A phenylalanine on a beta strand lay at the heart of this site on acyl-coenzyme A thioesterase 13 from leotiomyceta, in a hydrophobic patch bordered by charged and polar side chains. Facing it was a 71-residue minibinder with three helices.

Target sequence: MAESSEPSAQVLSHVQAYHDERCLESPIYKFLLSEVTFTHASRGLIVARMPVRAEHLNNSGSIHGSVSATIVDWAGGLAIAAWDRRDQTGPSVDINVSYLGTAGDGIVEIEGRVDRLGSNLGFTSVGIWRVDAQGKRGAPIILGRHTKFLRFSKAGPGLEQGEKEKAEKI

Starting binder: GLEEKIALAQKLHPLAQIGKANPGSDDVLKEVDRRLDEVFAEIDELGKKYGVTEKEMFEDIMKVYDALFNN

The predicted pose of the binder on its target:
């Protein structure tokens, strides 16, 4: 009766590689997100922690709205990569961010989740919370949505069966 | 031409917005996917006209899309 973490371990390894090898090629992601650590990944879900640093802050000492939008952009893509281990996604339909609170220090926890994935569109939700020393979340500081076109991205090797079955049933 | 790319961006945008507004409706998302497949077929034909792949043409159309809808 062992619960297997093999799928989650494979997803986490893929998400880490995607972040390190594709995301950090972008100078903006490298500058802002190099210190994130992934604490969980499973199908369509990533959880990461980021220490709040000076490069994240606006002149008032709070996480800059553009940094929050960058995190929503980044985490949505990773959640899609976590769904079926694809190695790229596609351009954004849009990104929407609600700014609900602030953070100026400490650690934030970021969650990216696939809400729905179709053949041509992916729908994701992203949340950001302050966390305390025990890892407990407070109220969210950011809630975001990131919708992407997926037309020219494919599930990773060995995961294409679901898309073939969907296409055949149409 | 630019007019053709604008027309295709204008077809993509409302379909994507309908999908975004109805993420829990299988019937809506299936119809949105079907209509998007038709738009991508038009994009492929336009790519053939300009000697580029469907993906390359879509990438070019997305520059217009972003200028129109994501400024």
């Amino acid at each position: 009766m062992a619960e297997s973490s093999e799928p989650s371990a494979q997803v986490l390894s893929h998400v880490q590689a995607y972040h390190d090898e594709r995301c950090l090629e972008s100078p903006i992601y490298k500058f802002l997100l190099s210190e994130v650590t992934f604490t969980h990944a499973s199908r369509g879900l990533i959880v990461a922690r980021m220490p709040v640093r000076a490069e994240h802050l606006n002149n008032s000492g709070s996480i800059h709205g553009s940094v929050s939008a960058t995190i929503v952009d980044w985490a949505g893509g990773l959640a899609i990569a976590a769904w079926d281990r694809r190695d790229q996604t596609g351009p954004s339909v849009d990104i929407n961010v609600s700014y609900l609170g602030t953070a100026g220090d400490g650690i934030v926890e970021i969650e990216g989740r696939v809400d729905r994935l179709g053949s041509n569109l992916g729908f994701t939700s992203v949340g950001i919370w302050r966390v305390d020393a025990q890892g407990k979340r407070g109220a969210p500081i950011i809630l975001g949505r990131h919708t992407k076109f997926l037309r020219f991205s494919k599930a990773g090797p060995g995961l294409e069966q679901g898309e073939k079955e969907k296409a055949e049933k149409i | 031409g630019l007019e053709e790319k604008i027309a295709l961006a204008q077809k993509l945008h409302p379909l994507a917005q309908i999908g975004k507004a109805n993420p829990g409706s299988d019937d809506v998302l299936k119809e949105v996917d079907r209509r998007l497949d038709e738009v991508f077929a038009e994009i492929d034909e336009l790519g053939k006209k300009y000697g580029v792949t469907e993906k390359e043409m879509f990438e070019d159309i997305m520059k217009v899309y972003d200028a129109l809808f994501n400024n």

Nothing was measured in a lab: every structure and every effect described here came from computational prediction.

At the start, binder residues L12, A16, F58, M62 and Y65 gathered around that phenylalanine, the target's F149. Salt bridges reached the target's D94, R116 and R151.

## L to Q at position 29

Changing L to Q at position 29, in helix 2, was predicted to strengthen binding. Both side chains rested against the target's R116 and F123, while binder Y65 gained contact with target V93. A polar amide may suit the neighborhood of a charged arginine better than leucine does. Q29 was carried forward.

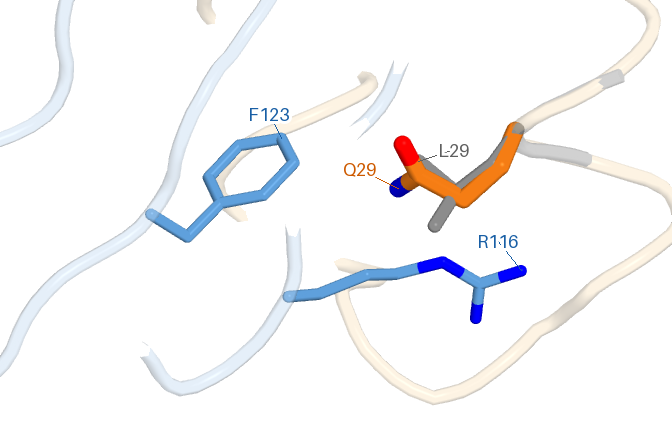
L to Q at position 29 beside target R116 and F123, with the old side chain gray, the new one orange and target residues blue. Here and below, any dashes link polar atoms that lie close in one sampled model; the description keeps to bonds found in a majority of the models.

## K to M at position 55

The variant with K to M at position 55, in helix 3, scored below the best design so far. Methionine kept the contact with target F152, but binder D33 lost a backbone hydrogen bond to target N120, and binder Y65 left target V93. The local contact did not explain the decline.

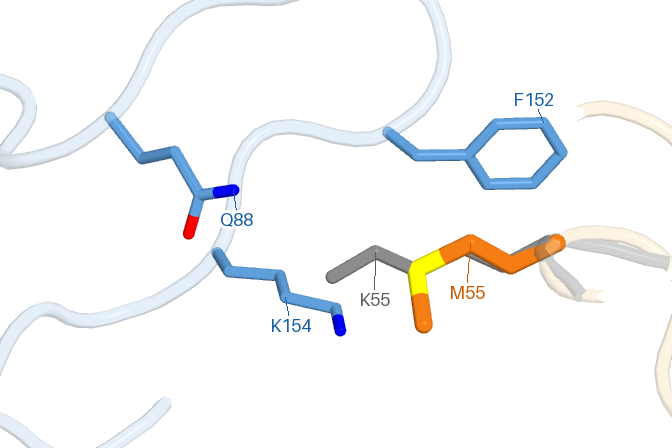
K to M at position 55, with target Q88, F152 and K154.

## D to K at position 37

Substituting D to K at position 37 was predicted to weaken binding sharply. From helix 2, aspartate had formed a hydrogen bond with target N120 and a salt bridge with target R151. Lysine made neither and only grazed N120. Replacing the arginine's negative partner with another positive charge probably accounted for much of the loss.

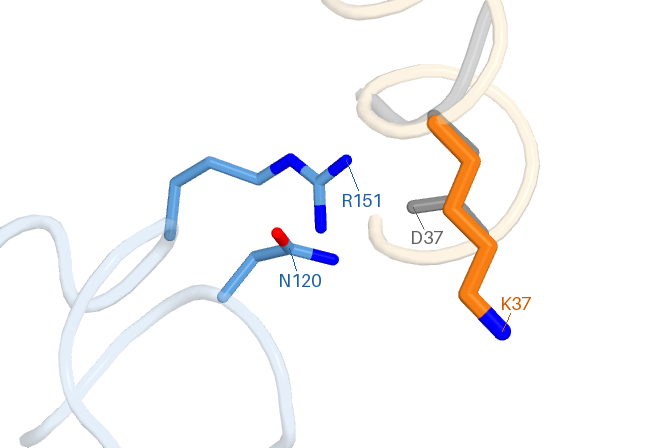
D to K at position 37, near target N120 and R151.

## A to L at position 16

A to L at position 16, in helix 1, was computed to be strongly unfavorable. Leucine retained alanine's contacts with target V93 and F149 and added L121. However, binder L12 came off F149, and binder Q17 and K20 lost their hydrogen bonds to target D94 and N96. The extra bulk may have kept the helix from settling.

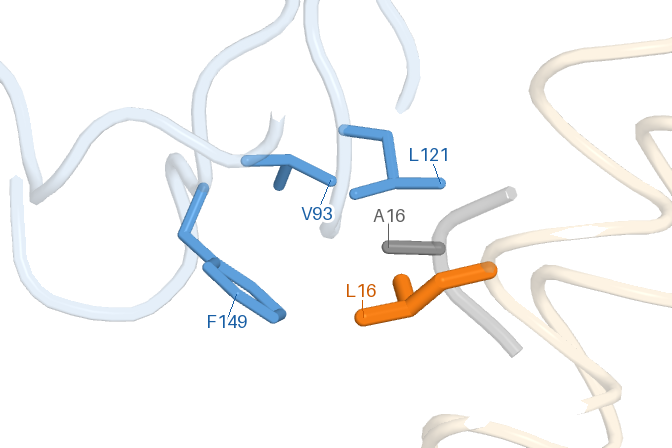
A to L at position 16, among target V93, L121 and F149.

## F to W at position 40

With F to W at position 40, in helix 2, affinity was expected to drop steeply. Phenylalanine had lain against target N120, R151 and F152. Tryptophan traded F152 for F149 and hydrogen-bonded to N120, but binder D37 lost its salt bridge to R151, and binder K20 its bond to target N96. The larger ring apparently disturbed more than it added.

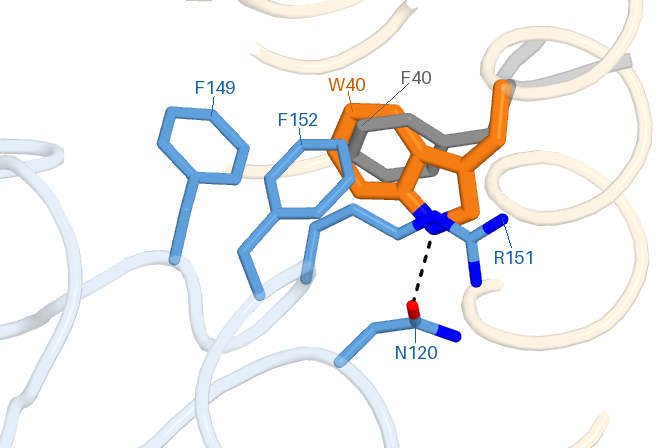
F to W at position 40, with target N120, F149, R151 and F152.

## D to T at position 33

D to T at position 33 left predicted binding about the same. This helix 2 aspartate had hydrogen-bonded to target N120 through both backbone and side chain, whereas threonine merely brushed target S119 and N120. Those bonds seemed to add little, perhaps because water could substitute for them. D33 stayed.

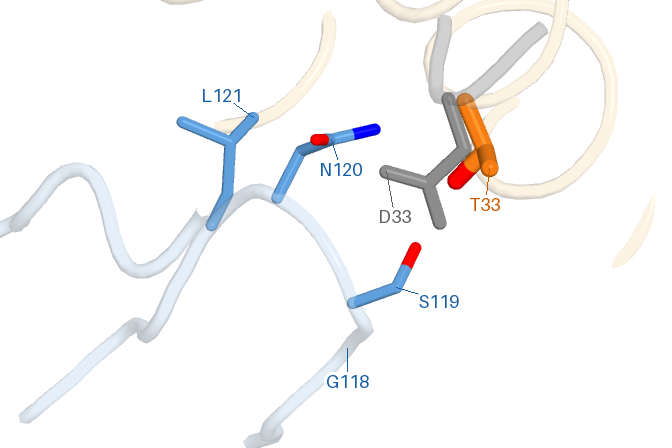
D to T at position 33, beside target G118, S119, N120 and L121.

## F to L at position 58

The substitution F to L at position 58, in helix 3, was predicted to diminish binding. The ring had spanned target P91, F149 and F152, and leucine no longer reached F149. Hydrogen bonds from helix 1 to target D94 and N96 also disappeared, and binder D33 shifted toward target S119. Leucine was probably too small to cover the patch.

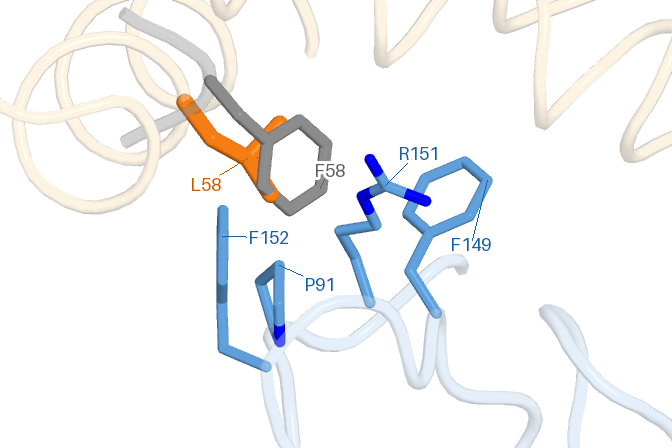
F to L at position 58, with target P91, F149, R151 and F152.

## F to V at position 58

F to V at position 58 scored far below the best design so far. Valine held no lasting contact with the target, binder L12 lost target F149, and the same helix 1 hydrogen bonds broke. From phenylalanine to leucine to valine, predicted binding fell as the side chain shrank, suggesting that hydrophobic character needed sufficient reach here.

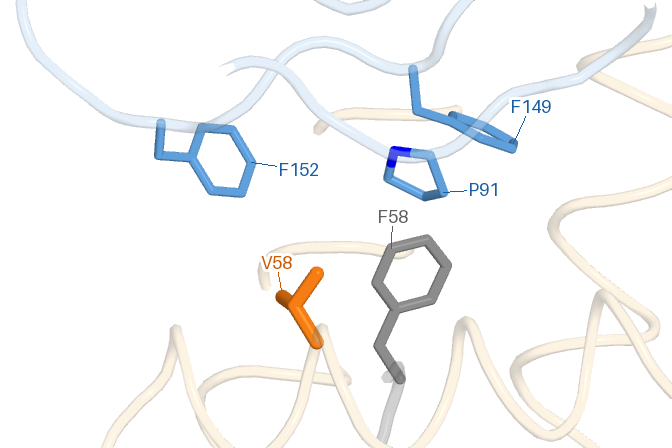
F to V at position 58, facing target P91, F149 and F152.

## E to D at position 54

Shortening E to D at position 54, in helix 3, was expected to reduce affinity. Aspartate still touched target F152 but lost glutamate's salt bridge to target R151, presumably because it was one carbon shorter. Binder K20 also lost its bond to target N96, and binder Y65 its contact with target V93.

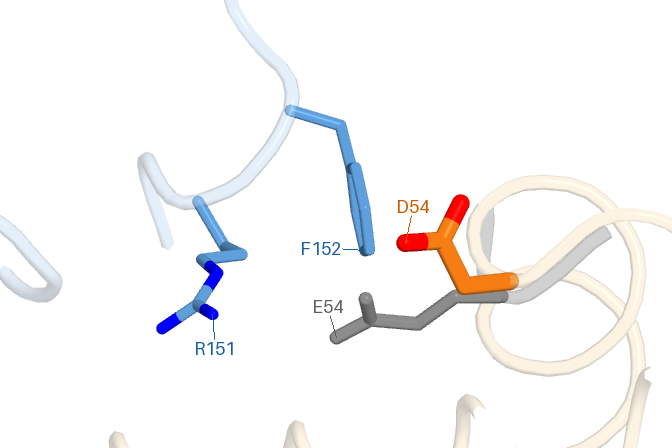
E to D at position 54, next to target R151 and F152.

## P to L at position 23

P to L at position 23, in the loop after helix 1, was predicted to boost binding. Leucine preserved the backbone hydrogen bond to target R116 and added packing against target F123, a plausible source of the gain. Binder A16 also reached target L121, although binder Q29 left F123 and binder K20 packed less closely with target D94. This variant, carrying L23 and Q29, became the best design so far.

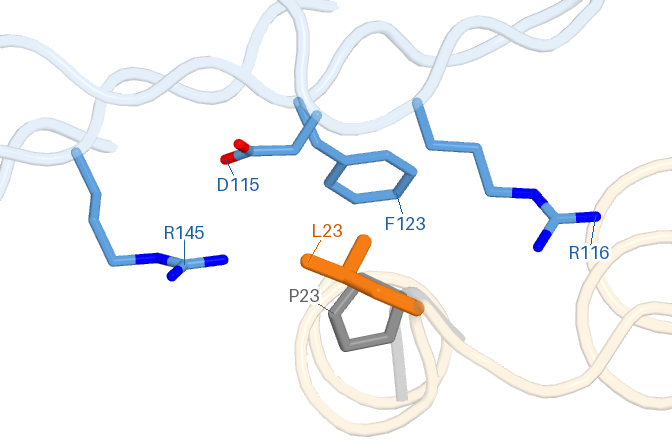
P to L at position 23, with target D115, R116, F123 and R145.

## D to Y at position 33

Against that new baseline, D to Y at position 33 was computed to be unfavorable. Tyrosine exchanged the hydrogen bonds with target N120 for bonds to the backbone of target G118 and L121, and lay against all of these residues. Meanwhile, binder A16 lost L121 and binder F40 lost N120. Since threonine had been tolerated, bulk was a likelier cause than the missing aspartate.

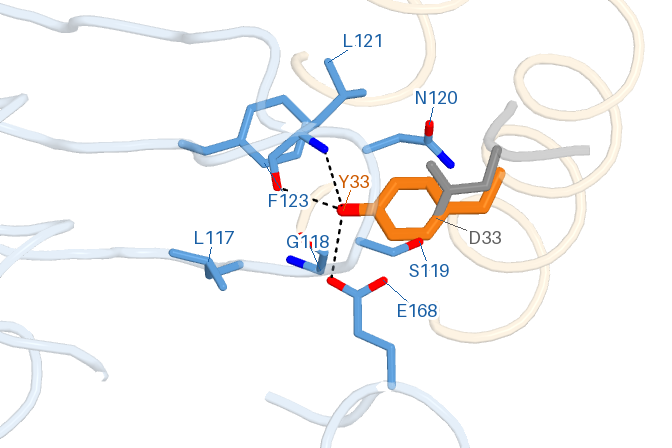
D to Y at position 33, near target G118, S119, N120 and L121.

## L to V at position 36

Trimming L to V at position 36, in helix 2, was predicted to weaken binding. Leucine had touched target N120 and L121, but valine reached only N120, probably too short for its hydrophobic partner. Binder F40 also slipped off N120, and binder Y65 lost a hydrogen bond to the backbone of target V93.

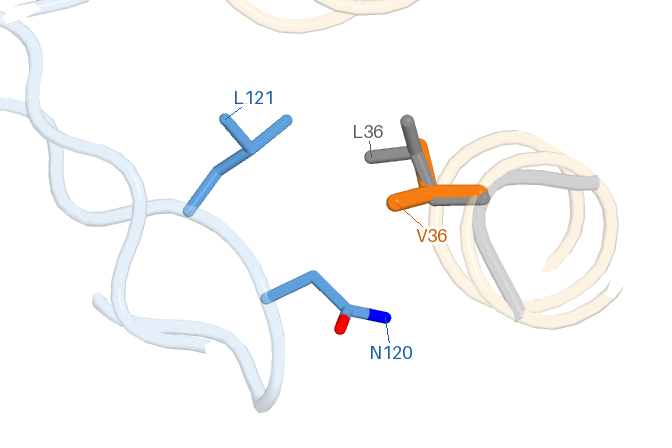
L to V at position 36, beside target N120 and L121.

## L to Y at position 12

L to Y at position 12, in helix 1, was expected to reduce affinity greatly. Leucine had nestled against target F149, while the tyrosine variant could not be placed reliably. A large ring with a polar tip may not have fitted, but there were no dependable contacts to confirm this.

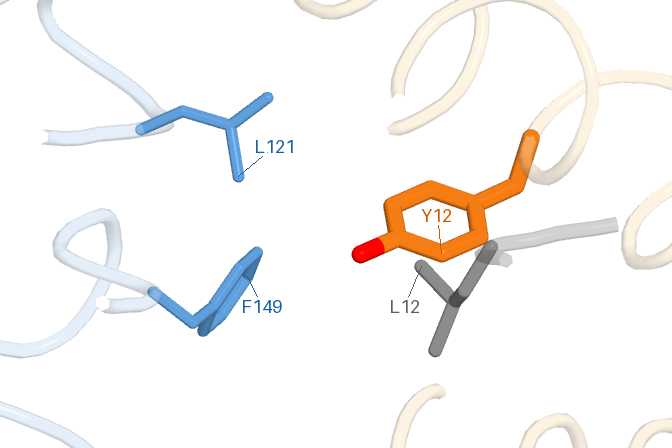
L to Y at position 12, with target L121 and F149.

## N to V at position 70

The variant with N to V at position 70 scored below the best design so far. In the binder's tail, asparagine had hydrogen-bonded to the backbone of target V93. Valine's side chain could not do so and found no stable contact. Binder K20 regained packing with target D94, apparently too little to compensate.

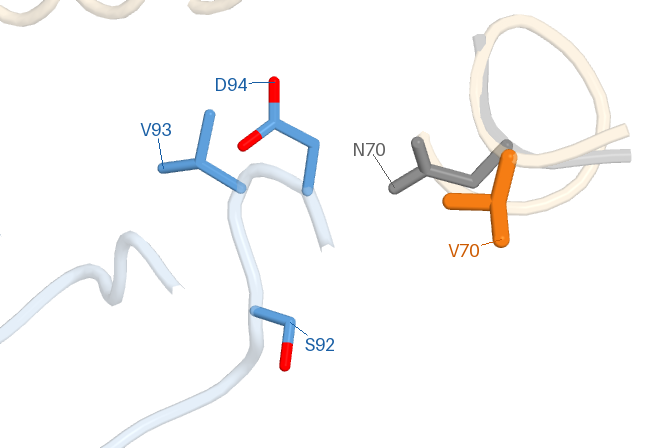
N to V at position 70, near target S92, V93 and D94.

## K to E at position 55

Reversing the charge with K to E at position 55 made essentially no difference to predicted binding. Glutamate leaned on target F152 as lysine had. Together with the methionine result, this suggested a preference for a polar side chain, with either charge acceptable. K55 was retained.

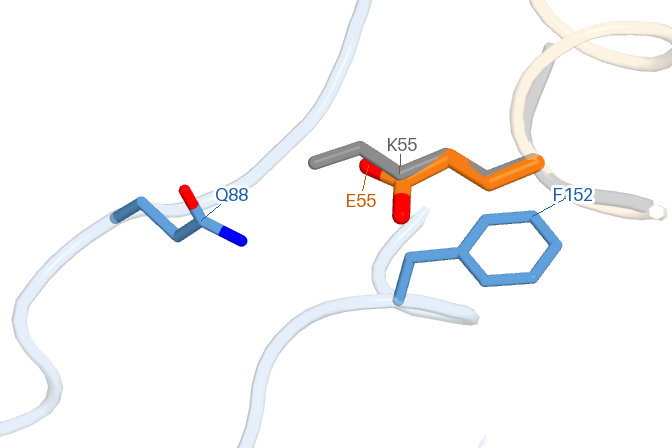
K to E at position 55, with target Q88 and F152.

## Q to R at position 29

Q to R at position 29 was predicted to diminish binding. Arginine still lay against target R116, but now brought a positive charge close to it. Repulsion was the likely cost, and neutral, polar glutamine remained the most favorable residue tried here.

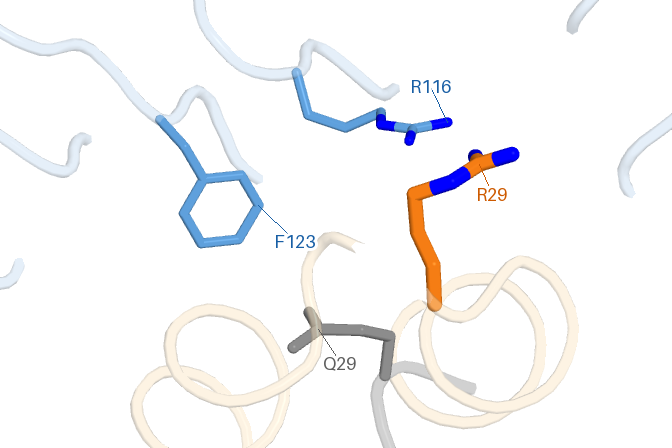
Q to R at position 29, beside target R116 and F123.

## L to A at position 23

Cutting back L to A at position 23 was computed to be unfavorable. Alanine kept the backbone bond to target R116 and still touched target F123, though it presumably covered less of the ring. Binder K20 and Q29 recovered some packing, but binder A16 lost target L121, and binder Y65 lost its hold on target V93.

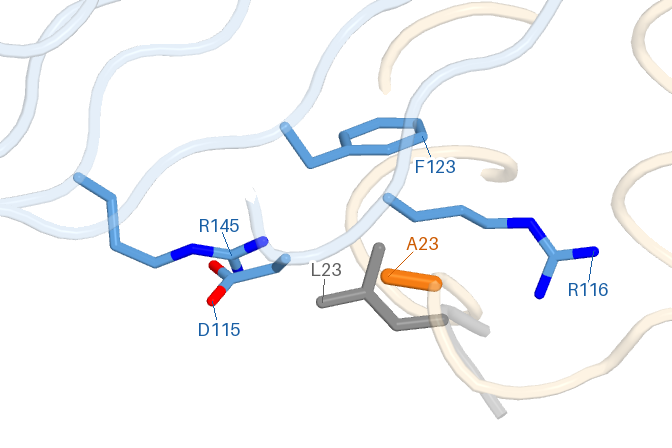
L to A at position 23, with target D115, R116, F123 and R145.

## What the target wanted

The best design overall combined L to Q at position 29 with P to L at position 23. It scored far above the start, and its interface was predicted with confidence.

Final binder: GLEEKIALAQKLHPLAQIGKANLGSDDVQKEVDRRLDEVFAEIDELGKKYGVTEKEMFEDIMKVYDALFNN

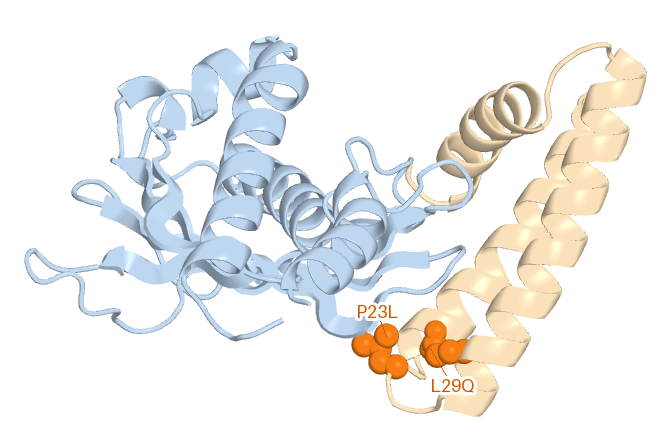
The final complex, with the target pale blue, the binder pale orange and the changed side chains, L23 and Q29, as orange spheres.

The predictions favored a closely fitted hydrophobic center around target F149, L121 and F152. On the binder, that meant leucine at positions 12 and 36, a small alanine at 16, and phenylalanine at 40 and 58. Binder M62 and Y65 also covered this patch but were never varied. In the loop, leucine at 23 suited target F123.

Around that center, the predictions favored binder D37 and the longer acid E54 for target R151, neutral Q29 beside target R116, and N70 for the backbone of target V93. Binder Q17, K20 and D26 supplied further polar contacts that went untested, while position 33 accepted threonine and 55 accepted glutamate. The changes computed to hurt were positive charges facing the target's arginines, extra bulk at binder positions 12, 16, 33 or 40, shorter side chains at 23, 36, 54 or 58, and hydrophobic replacements at 55 or 70.